Student: The target is an Actinomycetota CBS domain-containing protein.

Target sequence: MRGPASGPASTLPAMRLGDLVGKGPFSCGPETTLTEAAQAMAESDLGSLAVVEGTVLLGLVTERDLRNAIARGLDLDTTTVRQVMGADPDTFDPDLDVWDAAAWIAESGYRHLPVVDEEGMLLGVVSLRDLLKSLVDTV

Starting minibinder: MKKVKVEVEQILTKNADPNDFYVEVVKKDGSTEEVEAKVKKEPIKDDPNRVRFTYTFEIDLDDVLEVEVRRKGTNIAQIFRVKDLEEV

The two are predicted to dock like this:
Amino acid sequence: MRGPASGPASTLPAMRLGDLVGKGPFSCGPETTLTEAAQAMAESDLGSLAVVEGTVLLGLVTERDLRNAIARGLDLDTTTVRQVMGADPDTFDPDLDVWDAAAWIAESGYRHLPVVDEEGMLLGVVSLRDLLKSLVDTV
Amino acid sequence: MKKVKVEVEQILTKNADPNDFYVEVVKKDGSTEEVEAKVKKEPIKDDPNRVRFTYTFEIDLDDVLEVEVRRKGTNIAQIFRVKDLEEV
């Protein structure tokens, strides 16, 4: 006799955060100056840099952090990313569904999602723009 | 011990200069070595404001932990793990 015909529908996500990370994330050391960080962001057209020691994520520095440093009157040539970065950021599993990631953004105001592997090594940073592009493509 | 030819890519804004960067390997023993790379510049379809730089170089995959494309004179880098390398 066959049991109930209905099993759970497949709910495997079409897109995961790991699918959105690029190769070769841009990163910087914690002693990087804000001027250097701004130059790298402009050259790569990125809104953030991962702050790392090797591949270990220490923090995230963003254009918002640079703007806030300017508003505070900090000297961009001597102020380091360690001094202004978001330290010990929340990190995200590459298997996280992109819709669940969108929910995190809606609740937190995050614009950048650092993605790490099970050992805590940085795989990349998914931006709000990357996430929105993936959601538009799946709708 | 056998060297293989591999590639990594940078996506940068149109006016970026590949001479501002160099390729460095981080070996499993923790030492580093700058490697000579051939660079190719290619346009990106439907994105006139960006350019792709492809760096081709030789490494011993058994000895390398990661590859970095580093900005000269800074601590800025793109970090490529061995699994992210494309053998050519």
């Amino acid at each position: 006799m066959r049991g109930p015909a209905s099993g759970p529908a497949s709910t495997l996500p079409a897109m995961r955060l790991g699918d959105l990370v690029g190769k070769g994330p841009f990163s910087c050391g914690p002693e990087t100056t804000l001027t250097e960080a701004a130059q790298a962001m402009a050259e790569s057209d990125l809104g953030s840099l991962a702050v790392v020691e090797g591949t270990v994520l220490l923090g995230l520095v963003t254009e918002r952090d640079l703007r806030n440093a300017i508003a505070r009157g900090l000297d961009l040539d001597t102020t380091t990313v360690r001094q202004v970065m978001g330290a010990d950021p929340d990190t995200f599993d590459p298997d996280l569904d992109v819709w669940d990631a969108a929910a995190w953004i809606a609740e937190s105001g995050y614009r950048h999602l650092p993605v790490v592997d099970e050992e805590g090594m940085l795989l990349g940073v998914v931006s709000l723009r990357d996430l929105l592009k993936s959601l538009v493509d799946t709708v | 011990m056998k060297k293989v030819k591999v590639e990594v890519e940078q996506i940068l804004t149109k006016n970026a200069d590949p001479n501002d960067f160099y390729v460095e390997v981080v070996k499993k023993d923790g030492s580093t070595e700058e490697v000579e790379a051939k660079v190719k510049k290619e346009p990106i379809k439907d994105d006139p404001n960006r350019v792709r730089f492809t760096y081709t170089f030789e490494i011993d995959l058994d000895d390398v932990l990661e590859v970095e494309v580093r900005r000269k004179g800074t601590n800025i880098a793109q970090i490529f793990r061995v699994k992210d390398l494309e053998e050519v």

All structures and binding effects here come from computation rather than measurement.

How does a variant with binder edits D20R and Q78M fare?

Tutor: Predicted affinity is much lower. Loop residue D20 sits near the target's like-charged E43, so arginine looks sensible. But strand residue Q78 hydrogen-bonds to the backbone of target G24, which methionine's side chain cannot do. The variant has no reliable placement, so that explanation is tentative.

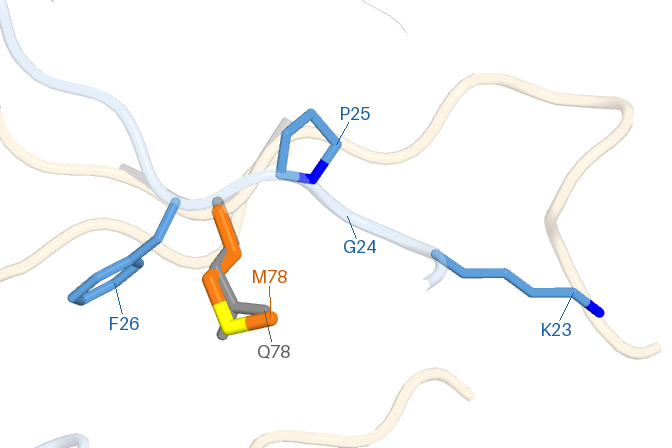
Binder edit Q78M beside target G24 and F26, with the old side chain gray, the new one orange and target residues blue. In every panel, a dashed line is a polar contact in that particular model; the text follows the consensus of the predictions, so the two can differ.

Student: What about Q10S with I76K?

Tutor: This is expected to be a much weaker binder, with no dependable binding mode. Q10 only grazes target F26, whereas I76 rests against target C28, T32 and A40. Putting a charge on that largely nonpolar patch is the likelier problem.

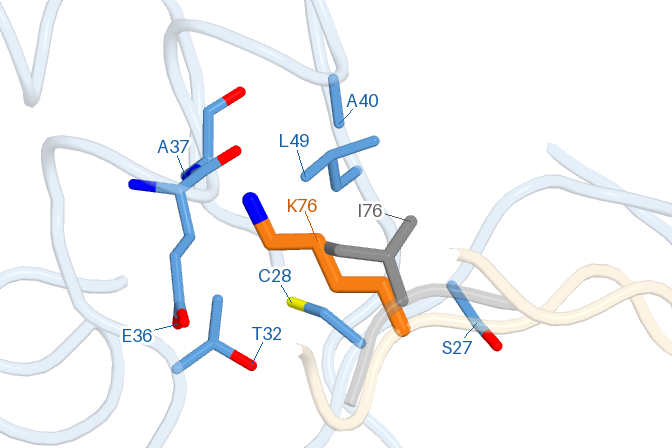
I76K, overlaid on the earlier design's pose, near target C28, T32 and A40.

Student: And E66D with F80M?

Tutor: It is a poorer predicted binder. Either acid at strand position 66 just brushes target T55. F80 lies against target K23 and G24, while methionine scarcely reaches K23. A flat ring may cover this stretch of loop better.

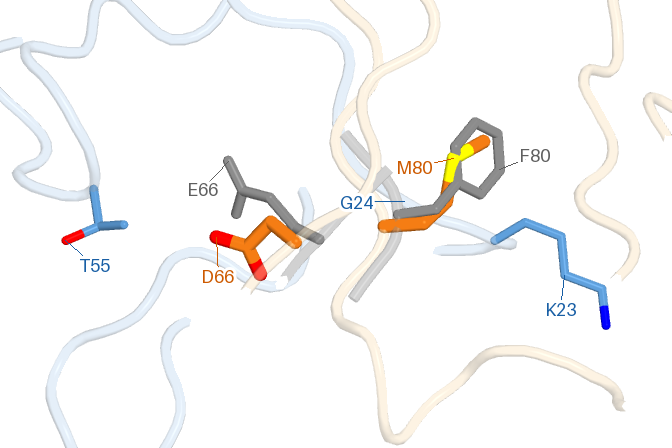
F80M and E66D with target K23, G24 and T55.

Student: What do E66S and N75D do?

Tutor: Predicted affinity is higher, and this becomes the running best. S66 gives up a marginal contact with target T55. In its loop, D75 keeps asparagine's backbone hydrogen bond to target G29 and now also nestles against that residue. The closer fit may help, though the edits' contributions cannot be separated.

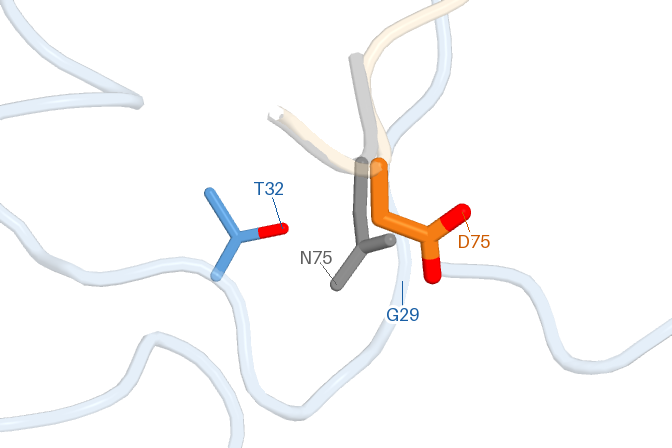
N75D beside target G29 and T32.

Student: Suppose we add A16Q and A77M?

Tutor: The variant is expected to be a stronger binder, so the running best now carries both edits. Loop residue 16 touches target E43 before and after. M77 preserves the backbone hydrogen bond to target S27 and adds packing against S27 and C28, plausibly because it reaches farther along that strand. Elsewhere, binder D20 is no longer close to E43, though L12 loses target S44 and I76 loses target T32.

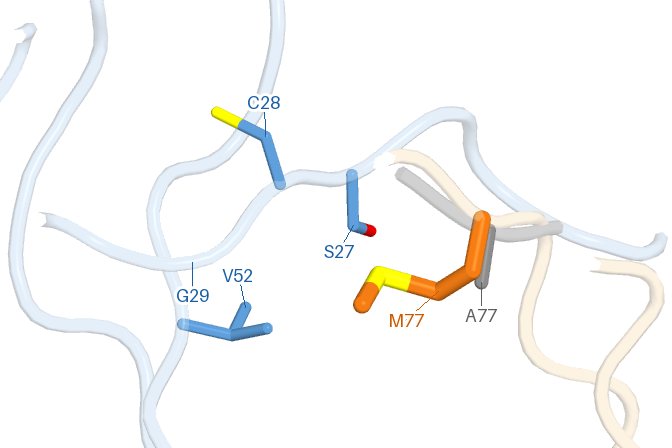
A77M alongside target S27 and C28.

Student: How about R50Y and D75V?

Tutor: Predicted affinity is far lower, and no convincing pose emerges. Strand residue R50 has no lasting target contact to lose. D75 sits against target G29, where a branched, nonpolar valine might distort the binder's loop, but that is conjecture.

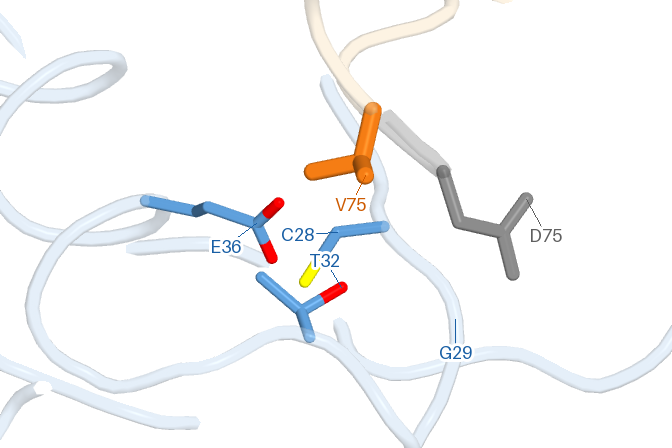
D75V near target G29 and T32.

Student: What happens with Q16Y and I76F?

Tutor: That gives a much poorer predicted binder. Y16 still touches target E43, and F76 keeps target A40 while also reaching F26. These contacts don't explain the decline, although the rings may be awkwardly bulky.

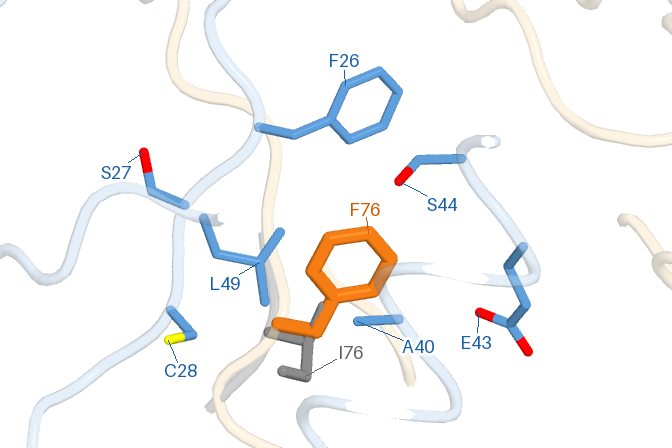
I76F among target F26, A40 and L49.

Student: And I11Y with L12A?

Tutor: Binding is expected to be weaker. On the binder's first strand, I11 skims target F26 and S44, and L12 leans on F26 and E43. Neither replacement holds a steady contact, and neighbouring T13 loses its backbone hydrogen bond to E43. Alanine is probably too short to anchor this region.

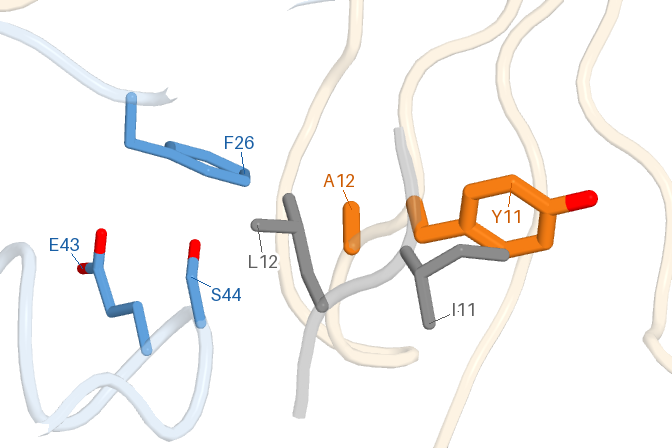
L12A and I11Y facing target F26, E43 and S44.

Student: Where do Q16W and R81K leave us?

Tutor: With a poorer predicted binder than the running best. W16 retains contact with target E43. At strand position 81, lysine keeps arginine's packing on target L123, adds M121 and hydrogen-bonds to the L122 backbone. Those gains leave the outcome unexplained.

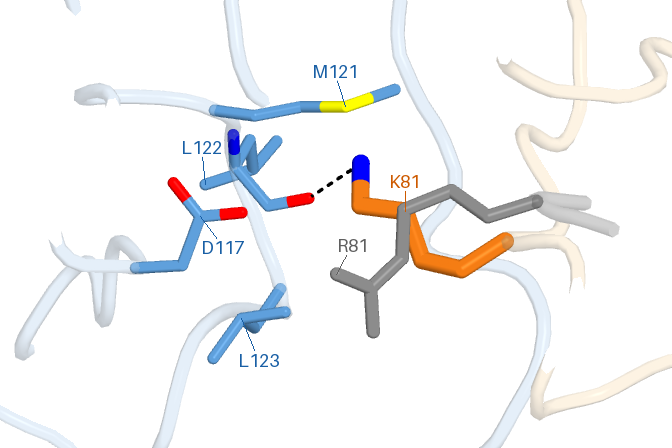
R81K near target M121, L122 and L123.

Student: What about R50E and F80Y?

Tutor: Predicted affinity is lower. Position 50 still has no steady partner, and Y80 covers target K23 and G24 as phenylalanine does. Binder T13 and Q16 gain contacts with target S44, and Q78 with target P25. However, L12 leaves target F26 and T13 loses its backbone bond to target E43, which may matter more.

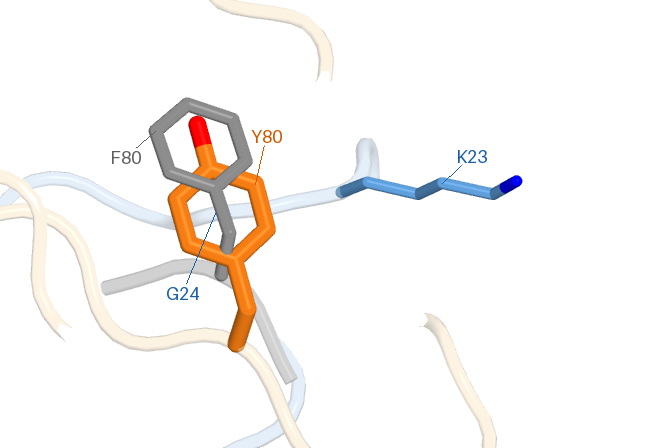
F80Y against target K23 and G24.

Student: How do L12Y and D84P compare?

Tutor: Together they make a poorer predicted binder. Y12 keeps target F26 and E43 and adds S44, while binder R81 gains a salt bridge to target D117. Proline, though, loses D84's contact with target K23. Removing an acid beside that lysine, or stiffening the binder's loop, could be costly.

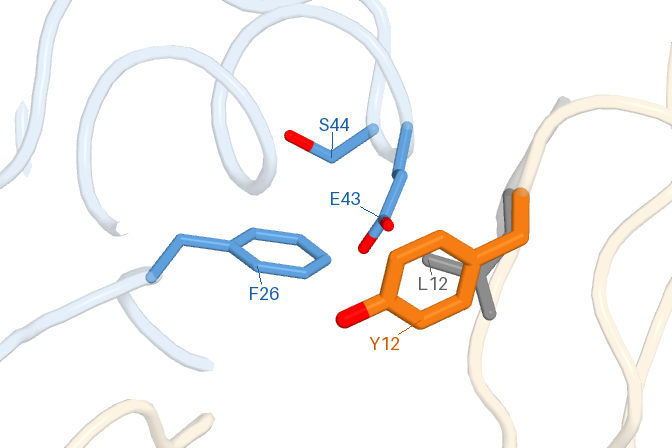
L12Y beside target F26, E43 and S44.

Student: And L12Q with I79F?

Tutor: This variant is expected to bind more weakly. Q12 trades leucine's packing on target F26 and E43 for a hydrogen bond and contact with S44. Strand residue 79, previously in only glancing contact, now makes a backbone bond to target P25 and touches M121, but binder M77 loses its packing on target S27 and C28. The new contacts apparently fail to make up for the lost packing.

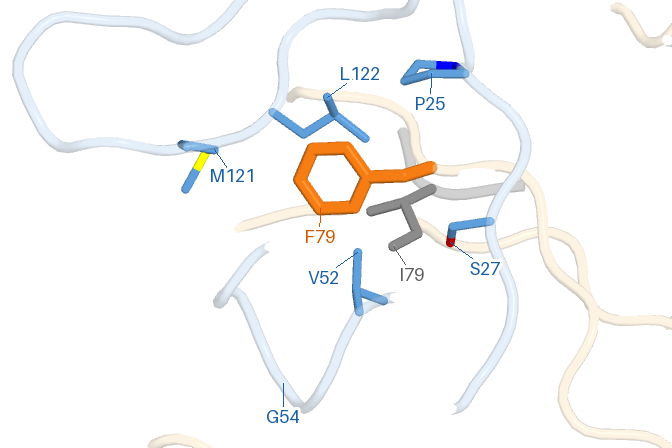
I79F near target P25 and M121.

Student: What if L12Y is paired with M77I?

Tutor: Predicted affinity is much lower. Here Y12 touches only target F26. I77 keeps the backbone bond to target S27 but loses the packing on S27 and C28, suggesting that a shorter, branched chain fits less well. The other L12Y variant declines less, which hints that M77I contributes without isolating it.

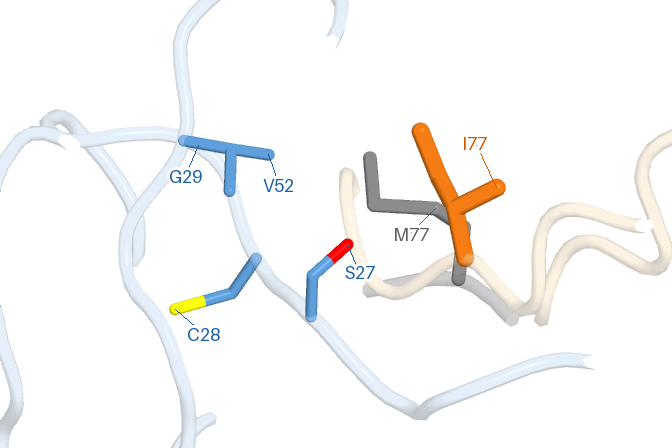
M77I alongside target S27 and C28.

Student: What comes of D75S and F80M?

Tutor: A far poorer predicted binder. S75 hydrogen-bonds to target T32 and the G29 backbone, but the backbone-to-backbone bond is gone. M80 hardly reaches target G24. Binder M77 and D84 also lose their packing, despite new contacts from I79 to target P25 and R81 to target G22. The segment seems to loosen at both ends.

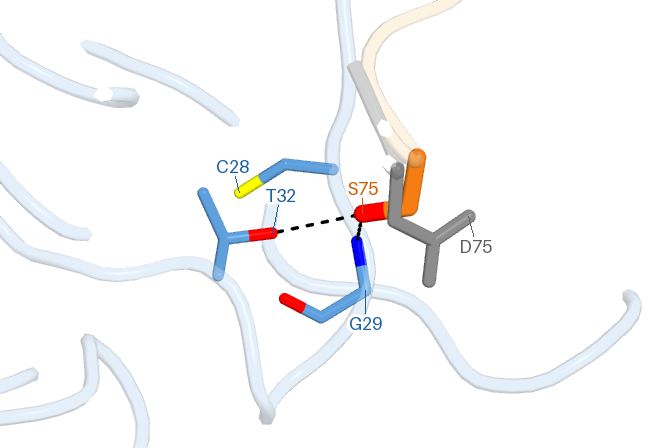
D75S beside target G29 and T32.

Student: How about D75E and Q78L?

Tutor: It is expected to be a much weaker binder. E75 retains both interactions with target G29. L78 still lies against target G24 and F26 but cannot hydrogen-bond to G24 through its side chain, and F26 gains binder I76 while losing L12. Both replacements of Q78 remove its amide, so that group may matter, though neither appears alone.

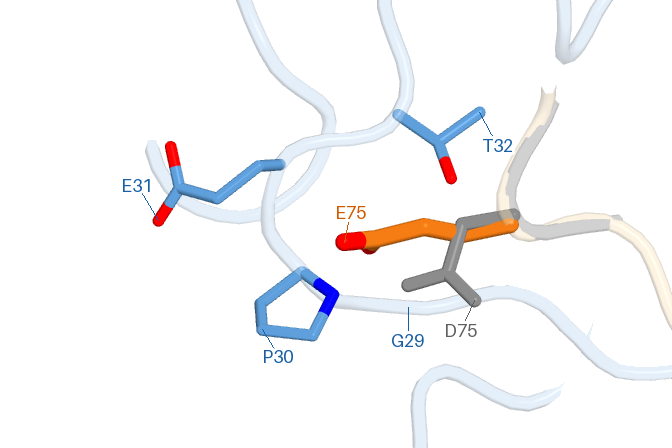
D75E near target G29 and T32.

Student: And R81F with D84E?

Tutor: Predicted affinity is lower. F81 shifts from target L123 to T55 and M121. E84 keeps the negative charge but only brushes target K23, G24 and L123, suggesting that the shorter aspartate sits better against K23.

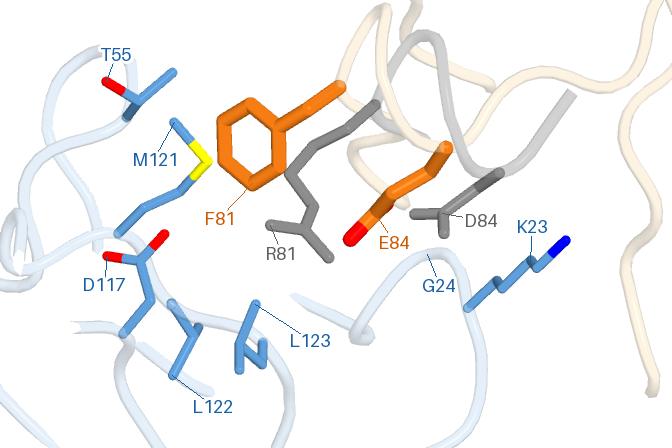
R81F and D84E with target K23, T55, M121 and L123.

Student: Which design is best overall?

Tutor: The one carrying A16Q, E66S, N75D and A77M, whose predicted affinity is much higher than the starting design's.

Final sequence: MKKVKVEVEQILTKNQDPNDFYVEVVKKDGSTEEVEAKVKKEPIKDDPNRVRFTYTFEIDLDDVLSVEVRRKGTDIMQIFRVKDLEEV

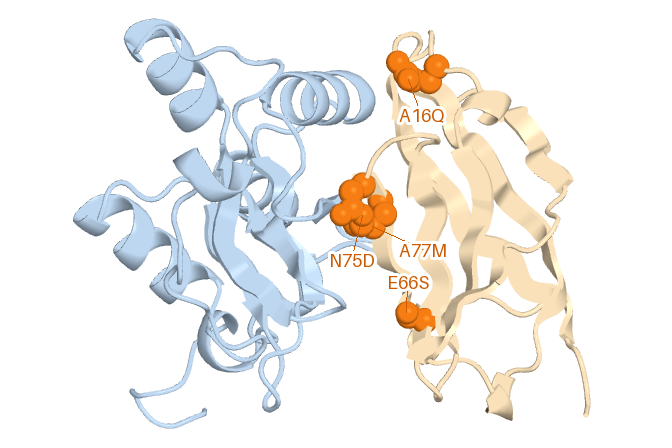
The final complex, with the target pale blue, the binder pale orange and side chains that differ from the start as orange spheres.

Student: What does this target want from a binder?

Tutor: The predictions favor a binder strand and adjoining loop running along target residues 23 to 29, with backbone hydrogen bonds from D75 to G29 and from M77 to S27. Along it, they favor aspartate at 75, a compact nonpolar residue at 76 against target A40, a long flexible one at 77, a hydrogen-bonding amide at 78 and phenylalanine at 80. Binder R81 rests on target L123, while the acids D84 and E86 flank target K23.

A second patch centres on target E43, which meets binder L12 and Q16, the backbone of T13 and a salt bridge from R71. L12 also covers target F26.

Since every variant combines edits, these preferences are inferences. The predictions argue against charge at 76, large rings at 16 or 76, replacing L12, Q78 or F80, and giving up established packing or backbone bonds merely to gain contacts elsewhere.